# Fitting a minibinder to a bacterial PH domain-containing protein

The starting design is a 67-residue helical minibinder that lies across a helix and neighbouring strands of its target, a PH domain-containing protein from Actinomycetes.

Target sequence: MSSQTLAQWVSAIGSAGSLLGFAAYVWIMLLNRKDSVEVRQEQQAQGVTAWLDDGERHERDEDYVLCVHNGGDSPVFNVRCLFSLPSSDDQHAVELALLPPAHDAVRSLPFGSDEVSREELYSAPAVPEMRFTDSHGTHWGRDGHGQLHRVENRGVRRRPDHRSGEDTGRDDSDWETAHRERAGATQS

Starting design: SPWENDFYITDEQYEEFIKLQEKHGVPEMPEFQRIMKKLEELDEDDRQTILLIMYKMLKEYDEAVNQ

Structure prediction before any mutation:
């Protein structure tokens, strides 16, 4: 994709005409509201991914960027990406209100090669966790290992395997503890 | 928490959303008026989620226009 095309896309989103786009995308979600997850919805959600990368690969002046890709044929909304770096207690967040189908979003990061090496950038802690809402109103999460799961309203992770909750010793408190520890690390 | 405000709009966000709507003439748009009427038909969980998304989209629009 050329830099002209990318700049034109960003400008179109930011123009006064984008309010009509805003309304159109909200209307699409209103028309597609459903309560259940279908196999097709999950396959579409599997195509929503995020990663850290060199800015140069995306024709950016910044050393590092976060990329988010929607590989599906429907828009996704309220995209949030979280990641950490091994050298820092800081947690970083990137948010997108909308990611159109078959599009990448590229966001500059507040650090560069002077602060963070490429080795650290591609490390396991730097793999983003994600949350987003699809056009049917279904909420999805992707953990730091790339595994997709459905998220209930109120942010509680729905476990992929409800059949084994007792023997595994796993419950929703493990999820809450992980989130609390991560938030505390960024604040200290 | 990093997942604070997951899927529900907060009172603070809603107050800002109203200000952003007025700033950009959104309440006068026929398309927006239709959306708000449709939102009245939804249950509370769906309405809250869509309001949050609308807020975030309008906030990003506002930031882009002010750059």
């Amino acid at each position: 994709m050329s830099s002209q095309t990318l700049a034109q896309w960003v400008s179109a989103i930011g123009s006064a005409g984008s309010l009509l786009g805003f309304a159109a995308y909200v209307w699409i979600m209103l028309l597609n509201r459903k309560d259940s997850v279908e196999v097709r919805q999950e396959q579409q959600a599997q195509g929503v991914t995020a990663w850290l990368d060199d800015g140069e690969r995306h024709e950016r002046d910044e050393d590092y960027v976060l990329c988010v890709h929607n590989g599906g044929d429907s828009p996704v909304f309220n995209v949030r990406c979280l990641f950490s770096l091994p050298s820092s207690d800081d947690q970083h967040a990137v948010e997108l209100a909308l990611l159109p189908p078959a599009h990448d979003a590229v966001r500059s990061l507040p650090f560069g090669s002077d602060e963070v090496s490429r080795e650290e950038l591609y490390s396991a802690p730097a793999v983003p966790e994600m949350r987003f809402t699809d056009s049917h109103g279904t909420h999805w999460g992707r953990d730091g290992h790339g595994q997709l799961h459905r998220v209930e309203n109120r942010g509680v992770r729905r476990r992929p395997d409800h059949r084994s909750g007792e023997d595994t010793g796993r419950d929703d408190s493990d999820w809450e503890t992980a989130h609390r520890e991560r938030a505390g690390a960024t604040q200290s | 928490s990093p997942w604070e405000n997951d899927f529900y709009i907060t009172d603070e966000q809603y107050e800002e959303f109203i200000k952003l709507q007025e700033k950009h003439g959104v309440p006068e748009m026929p398309e927006f008026q239709r959306i708000m009427k449709k939102l009245e038909e939804l249950d509370e969980d769906d309405r809250q989620t869509i309001l949050l998304i609308m807020y975030k989209m309008l906030k990003e629009y506002d930031e882009a226009v002010n750059q």

The binder's N-terminal loop rests on the strands and nearby loops, with its W3 against target R80, L82 and E129 to R131. Binder I35, I50, M54 and M57 cover the largely hydrophobic target helix from F22 to L30. The binder's third helix also makes salt bridges, from D46 to target R33 and from K56 to target E95.

All structures and outcomes here are computed rather than measured, with each replacement's effect inferred from a prediction of the complex. Every new design is compared with the working design, the best one so far.

## E40P

Proline near the end of the binder's second helix is expected to enhance affinity. Neither side chain has a steady contact with the target, but the pose shifts, bringing binder L42 onto target L30 and taking binder I35 off target W27. Proline restricts the backbone and may reshape the turn that follows, though the contacts alone do not explain the gain. E40P enters the working design.

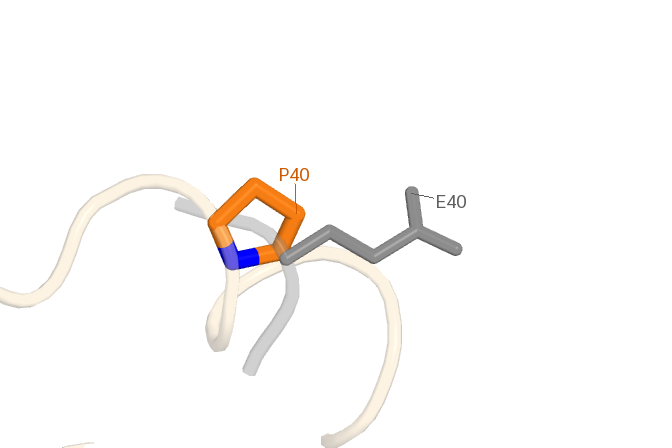
E40P, with no target residue close enough to draw; in the close-ups, old side chains are gray, new ones orange and target residues blue. The close-ups each come from a single predicted structure, whose polar contacts are dashed; some don't hold up in repeat predictions, and the text doesn't count them.

## P2V

Predicted affinity stays about the same with P2V. Proline and valine both lean on target L82, despite a shift in pose, so either small nonpolar side chain seems adequate. The working design keeps proline.

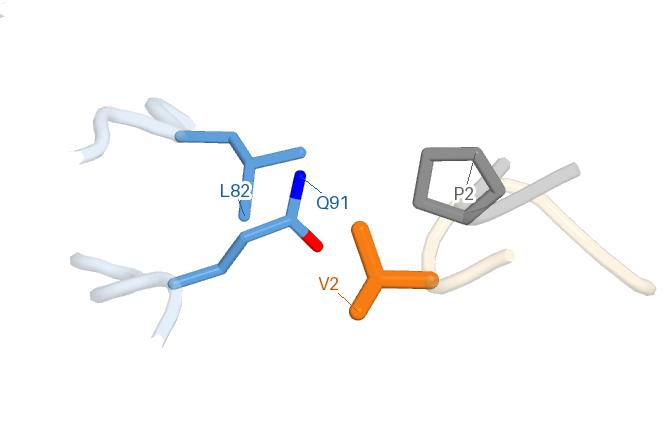
P2V beside target L82 and Q91.

## W3V

W3V is expected to reduce affinity sharply. The binder's tryptophan spreads across target R80, L82, E129, M130 and R131, and with valine the complex can no longer be modelled confidently. A short branched side chain probably cannot cover the surface that the broad indole ring does. Tryptophan stays.

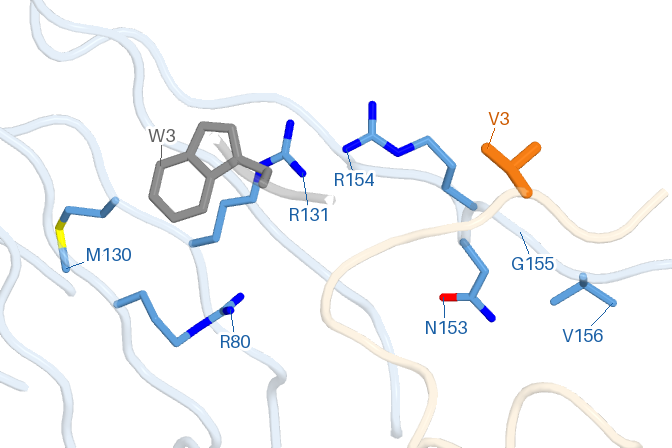
W3V laid onto the earlier design's pose, with target residues including R80, M130 and R131.

## F7Q + L42F + E60A

Together, these replacements are expected to reduce affinity greatly, and they leave no reliable pose. Beforehand, binder F7 lies against target H139, V151 and N153, binder L42 touches target L30 and R33, and binder E60 hydrogen-bonds to the backbone of target A97. Losing a ring, adding bulk or removing a hydrogen bond could each matter, and their effects cannot be separated. None is kept.

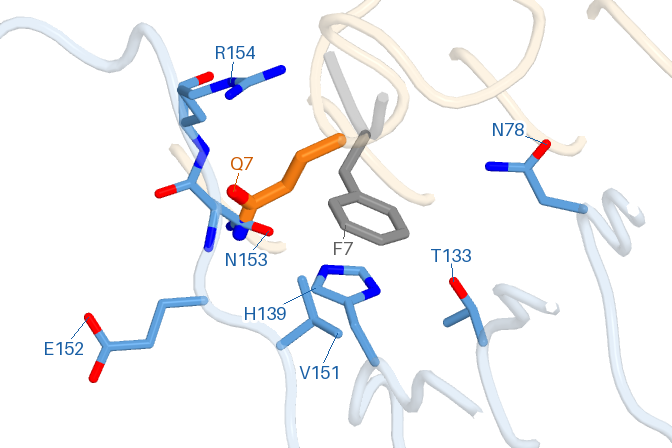
F7Q laid onto the earlier design's pose, near target H139, V151 and N153.

## K56Y

A large drop in affinity is expected from K56Y. The binder's lysine forms a salt bridge with target E95, hydrogen-bonds to target N78 and touches target A97, although it sits near the like charge of target R80. With tyrosine, the binder's placement becomes uncertain. A rigid, neutral ring may be a poor substitute for a flexible chain with a charged tip, and lysine is retained.

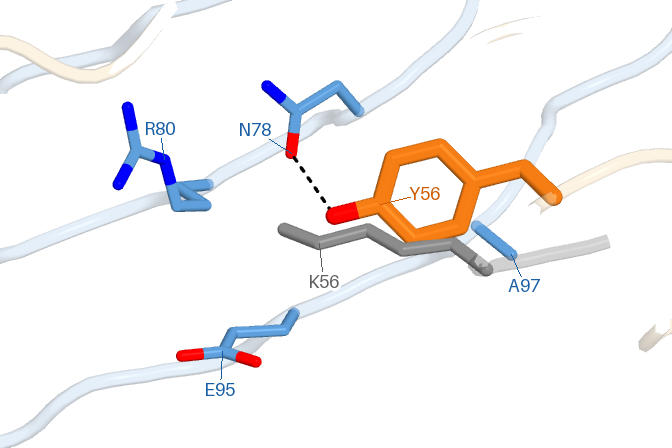
K56Y with target N78, R80, E95 and A97.

## V26I

V26I makes little difference to predicted affinity. The binder's valine only grazes target L19, while the larger isoleucine settles against it, and in the shifted pose binder Y61 hydrogen-bonds to the backbone of target S15. These added contacts bring no clear benefit, so valine remains.

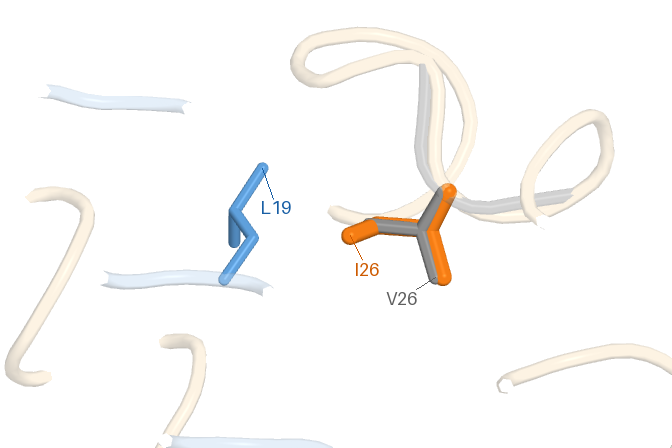
V26I beside target L19, with the old binder laid onto the new pose.

## L42M

Methionine at binder position 42 is expected to leave affinity essentially unchanged. It keeps leucine's contact with target L30 but loses the one with target R33, while binder Y61 gains a contact with target G14. Either aliphatic side chain appears able to cover this end of the target helix. The working design keeps leucine.

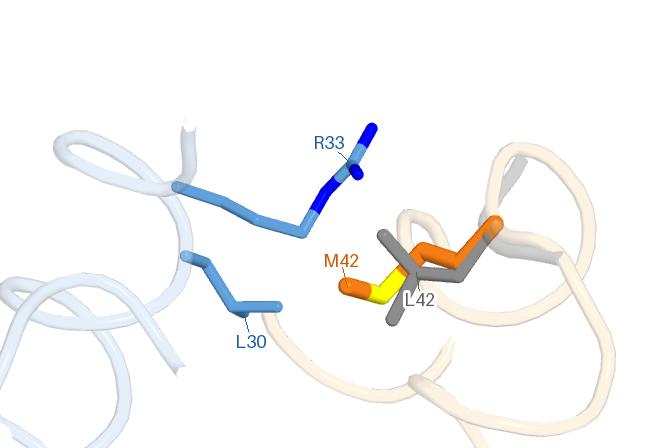
L42M with target L30 and R33, the old binder laid onto the new pose.

## Y61L

No real change in affinity is expected from Y61L. In the working design, the binder's tyrosine rests on target S18 and L19, whereas leucine, in a shifted pose, touches only L19. A hydrophobic contact there seems sufficient without the ring or hydroxyl. The replacement is not adopted.

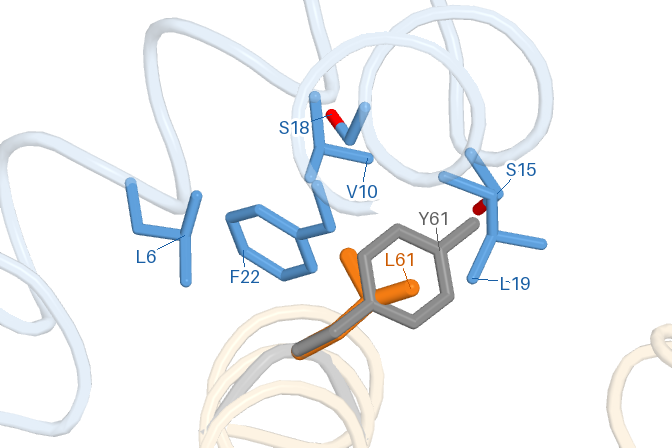
Y61L near target S15, S18, L19 and F22, with the old binder laid onto the new pose.

## Y8F

Removing the hydroxyl with Y8F is expected to enhance affinity. The binder's tyrosine touches target V156, but phenylalanine lies along target N153, G155 and R157. As the pose adjusts, binder Q48 reaches target R158 and binder Y61 leaves target S18. Without a hydroxyl to keep solvated, the ring may settle more easily against this stretch. Y8F joins E40P in the working design.

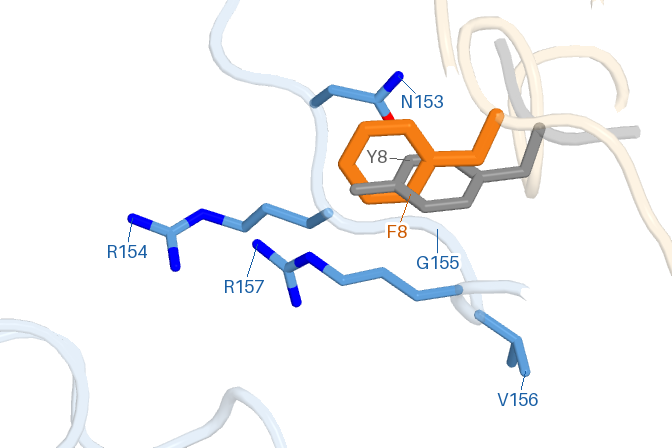
Y8F alongside target N153 to R157.

## D46I

D46I is expected to reduce affinity. The binder's aspartate pairs with target R33, while isoleucine finds no lasting partner. Binder I35 regains target W27, but binder L42 and Q48 lose target L30 and R158. The missing salt bridge is the likeliest cause, and aspartate stays.

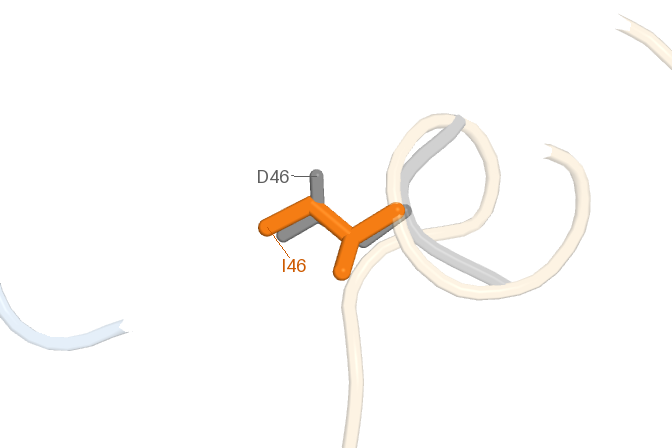
D46I, with the old binder laid onto the new pose and no target residue close enough to draw.

## I53T

With I53T, predicted affinity falls steeply. The binder's isoleucine sits among target M29, F77 and T133, where the target helix meets the rest of the site. Threonine keeps only F77 of these and adds a hydrogen bond to target N78, while binder D6 and K56 lose theirs to that residue. The smaller, polar side chain probably underfills a hydrophobic spot and disturbs the bonding around it. Isoleucine is kept.

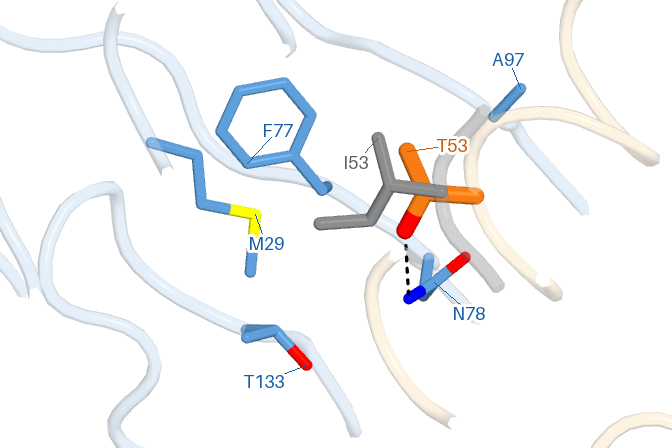
I53T among target M29, F77, N78, A97 and T133.

## D6Y + H24N + M57A

This combination is expected to enhance affinity. At binder position 6, aspartate has salt bridges to target R80 and R131 and a backbone hydrogen bond to target N78. Tyrosine instead lies against all three, hydrogen-bonding to the N78 side chain and to the backbone of N78 and R80.

Binder position 24 has no steady target contact either way. At binder position 57, alanine keeps target F22 but gives up methionine's contacts with target V26, A97 and L98. In the shifted pose, binder W3 gains a hydrogen bond to target E129, and binder F7 and F8 reach target F132 and R154. This design alone cannot assign the credit, and all three replacements are carried forward.

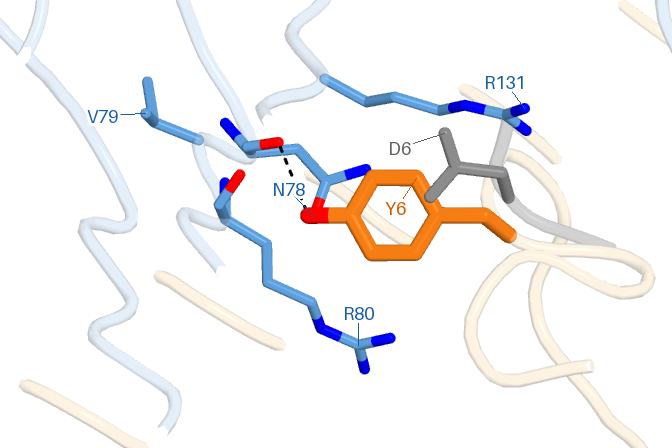
D6Y with target N78, V79, R80 and R131.

## Y6D

Restoring aspartate with Y6D is expected to reduce affinity substantially. The salt bridges to target R80 and R131 return, but tyrosine's broad packing and side-chain hydrogen bonds go, and binder F7 and F8 lose target F132 and R154. Because N24 and A57 remain in the binder, this isolates tyrosine as important in this background. The arginines seem better served by a ring that packs on them and bonds nearby than by an opposite charge. Tyrosine stays.

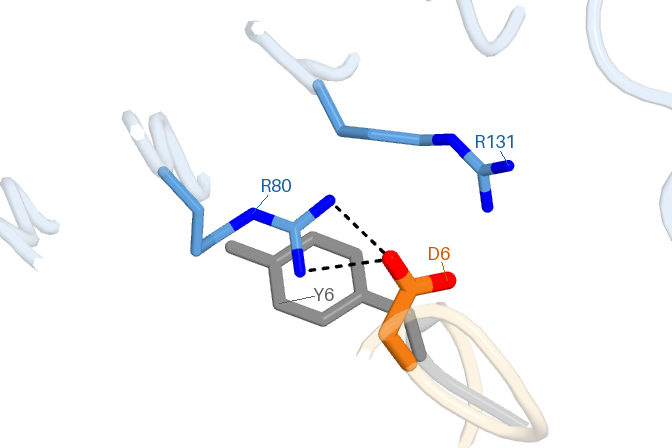
Y6D beside target R80 and R131, with the old binder laid onto the new pose.

## Y6Q + M29D + D43S

These replacements are expected to reduce affinity markedly, and the binder adopts a different pose. Glutamine at binder position 6 still hydrogen-bonds to target N78 and R80 and touches both R80 and R131, but lacks the ring. Binder M29 covers target L19 and L20, a contact that charged aspartate loses. Binder position 43 has no stable contact before or after. The first two changes are both plausible causes, and the set is dropped.

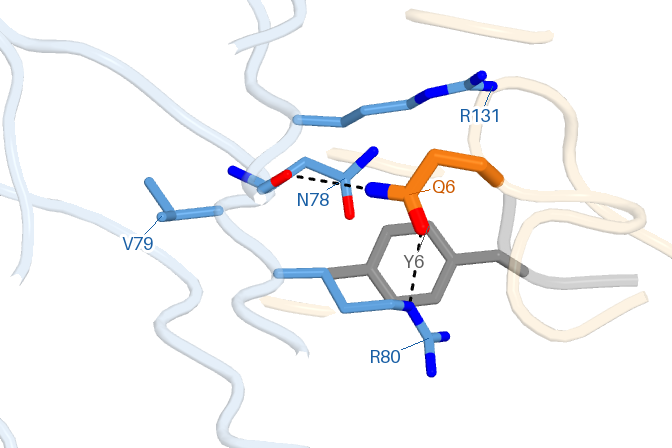
Y6Q with target N78, V79, R80 and R131.

## K56Q

Lower affinity is expected with K56Q. Glutamine touches target A97 but lacks the binder lysine's salt bridge to target E95 and hydrogen bond to target N78. Removing the like charge near target R80 does not appear to compensate. Since tyrosine also fares poorly here, the lysine's charge and reach probably matter, and it remains.

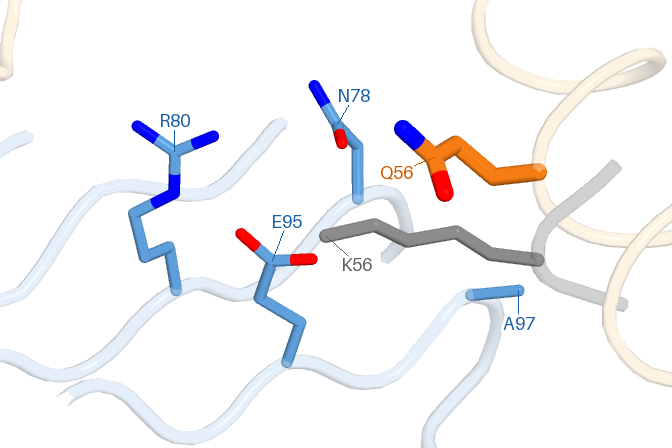
K56Q with target N78, R80, E95 and A97.

## D45E

Lengthening the side chain with D45E is expected to reduce affinity. The binder's aspartate just brushes target N153 and R154, while glutamate rests against N153. The pose shifts, and binder K56 no longer packs against target N78. That disturbance may contribute, but the contacts offer no clear explanation. Aspartate is retained.

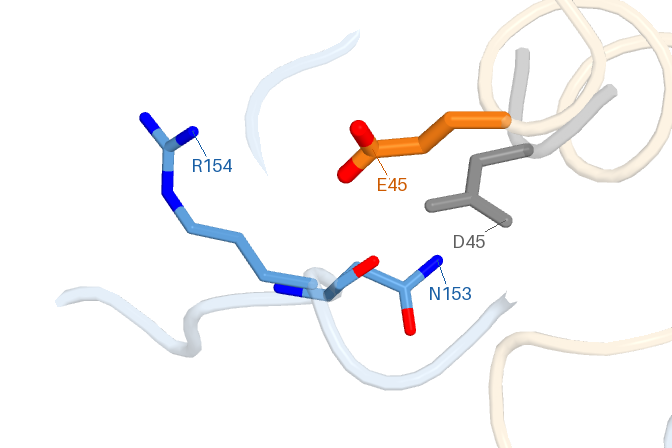
D45E near target N153 and R154, with the old binder laid onto the new pose.

## E31R + I35S + E60A

A large loss of affinity is expected from this trio. Binder position 31 moves from target L20 to A23, and serine at binder position 35 keeps only target V26, where isoleucine also covers A23 and L30. Alanine at binder position 60 loses the hydrogen bond to the backbone of target A97. Thinner hydrophobic coverage of the target helix may contribute, though no single replacement can be blamed. None is adopted.

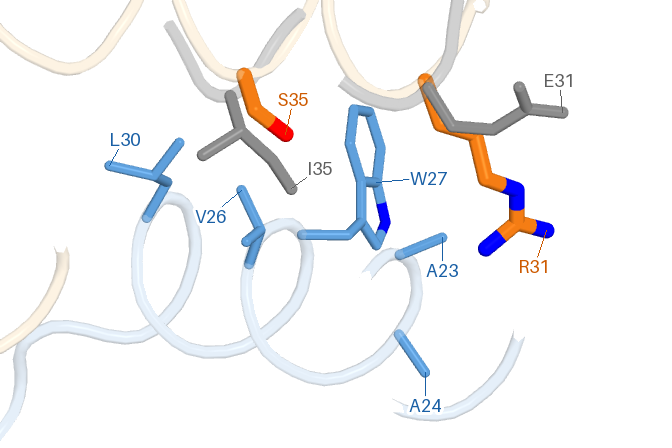
I35S and E31R near target A23, V26, W27 and L30, with the old binder laid onto the new pose.

## F7Y

Adding a hydroxyl with F7Y is expected to reduce affinity. Tyrosine keeps target H139 and V151, reaches target N153 and hydrogen-bonds to target R131, but loses phenylalanine's packing on R131 and F132. In the shifted pose, binder W3 loses its hydrogen bond to target E129, and binder Y6 trades its bonds to the N78 side chain and R80 backbone of the target for others. Accommodating the hydroxyl may unsettle the whole loop. Phenylalanine stays.

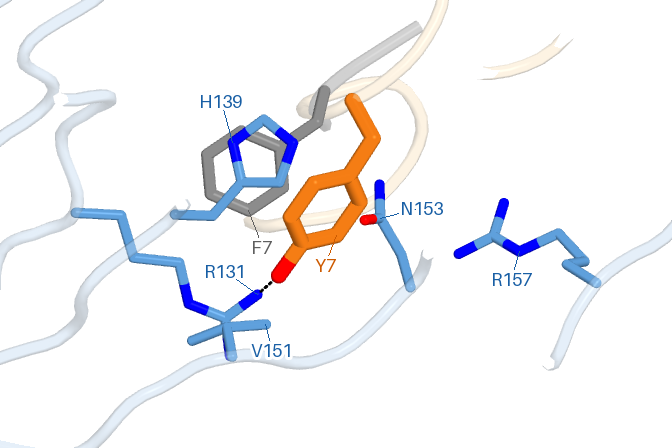
F7Y near target R131, H139, V151 and N153, with the old binder laid onto the new pose.

## The best design

The best design carries D6Y + Y8F + H24N + E40P + M57A. Its interface is modelled with confidence, and it is expected to enhance affinity greatly over the start.

Final sequence: SPWENYFFITDEQYEEFIKLQEKNGVPEMPEFQRIMKKLPELDEDDRQTILLIMYKALKEYDEAVNQ

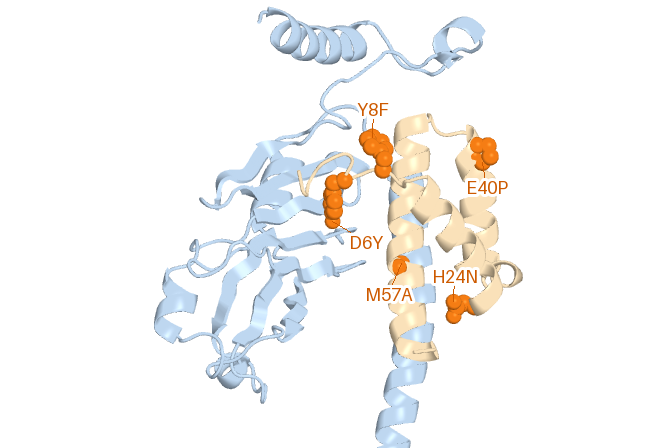
The whole final complex, with the target pale blue, the binder pale orange and side chains that differ from the start as orange spheres.

## What this target wants

The predictions favor an aromatic N-terminal loop on the binder. W3 covers the target strands around R80 and R131, while Y6 combines ring packing with hydrogen bonds to target N78 and R80. At binder positions 7 and 8, phenylalanine is preferred to tyrosine.

On the binder's third helix, they favor hydrophobic I53 against target M29 and F77, positive K56 opposite target E95, negative D46 opposite target R33, and the shorter acid at position 45. Binder M29, I35 and I50 cover the target helix with nonpolar side chains, although none is tested alone. Proline helps at binder position 40 without touching the target, and positions 2, 26, 42 and 61 tolerate the nonpolar alternatives tried.

The changes to avoid, by these predictions, are shrinking binder W3, returning Y6 to aspartate, making I53 small and polar, and removing the charge from D46 or K56. A new hydrogen bond is no guarantee of improvement, especially when it displaces packing or bonds that neighbouring residues already make.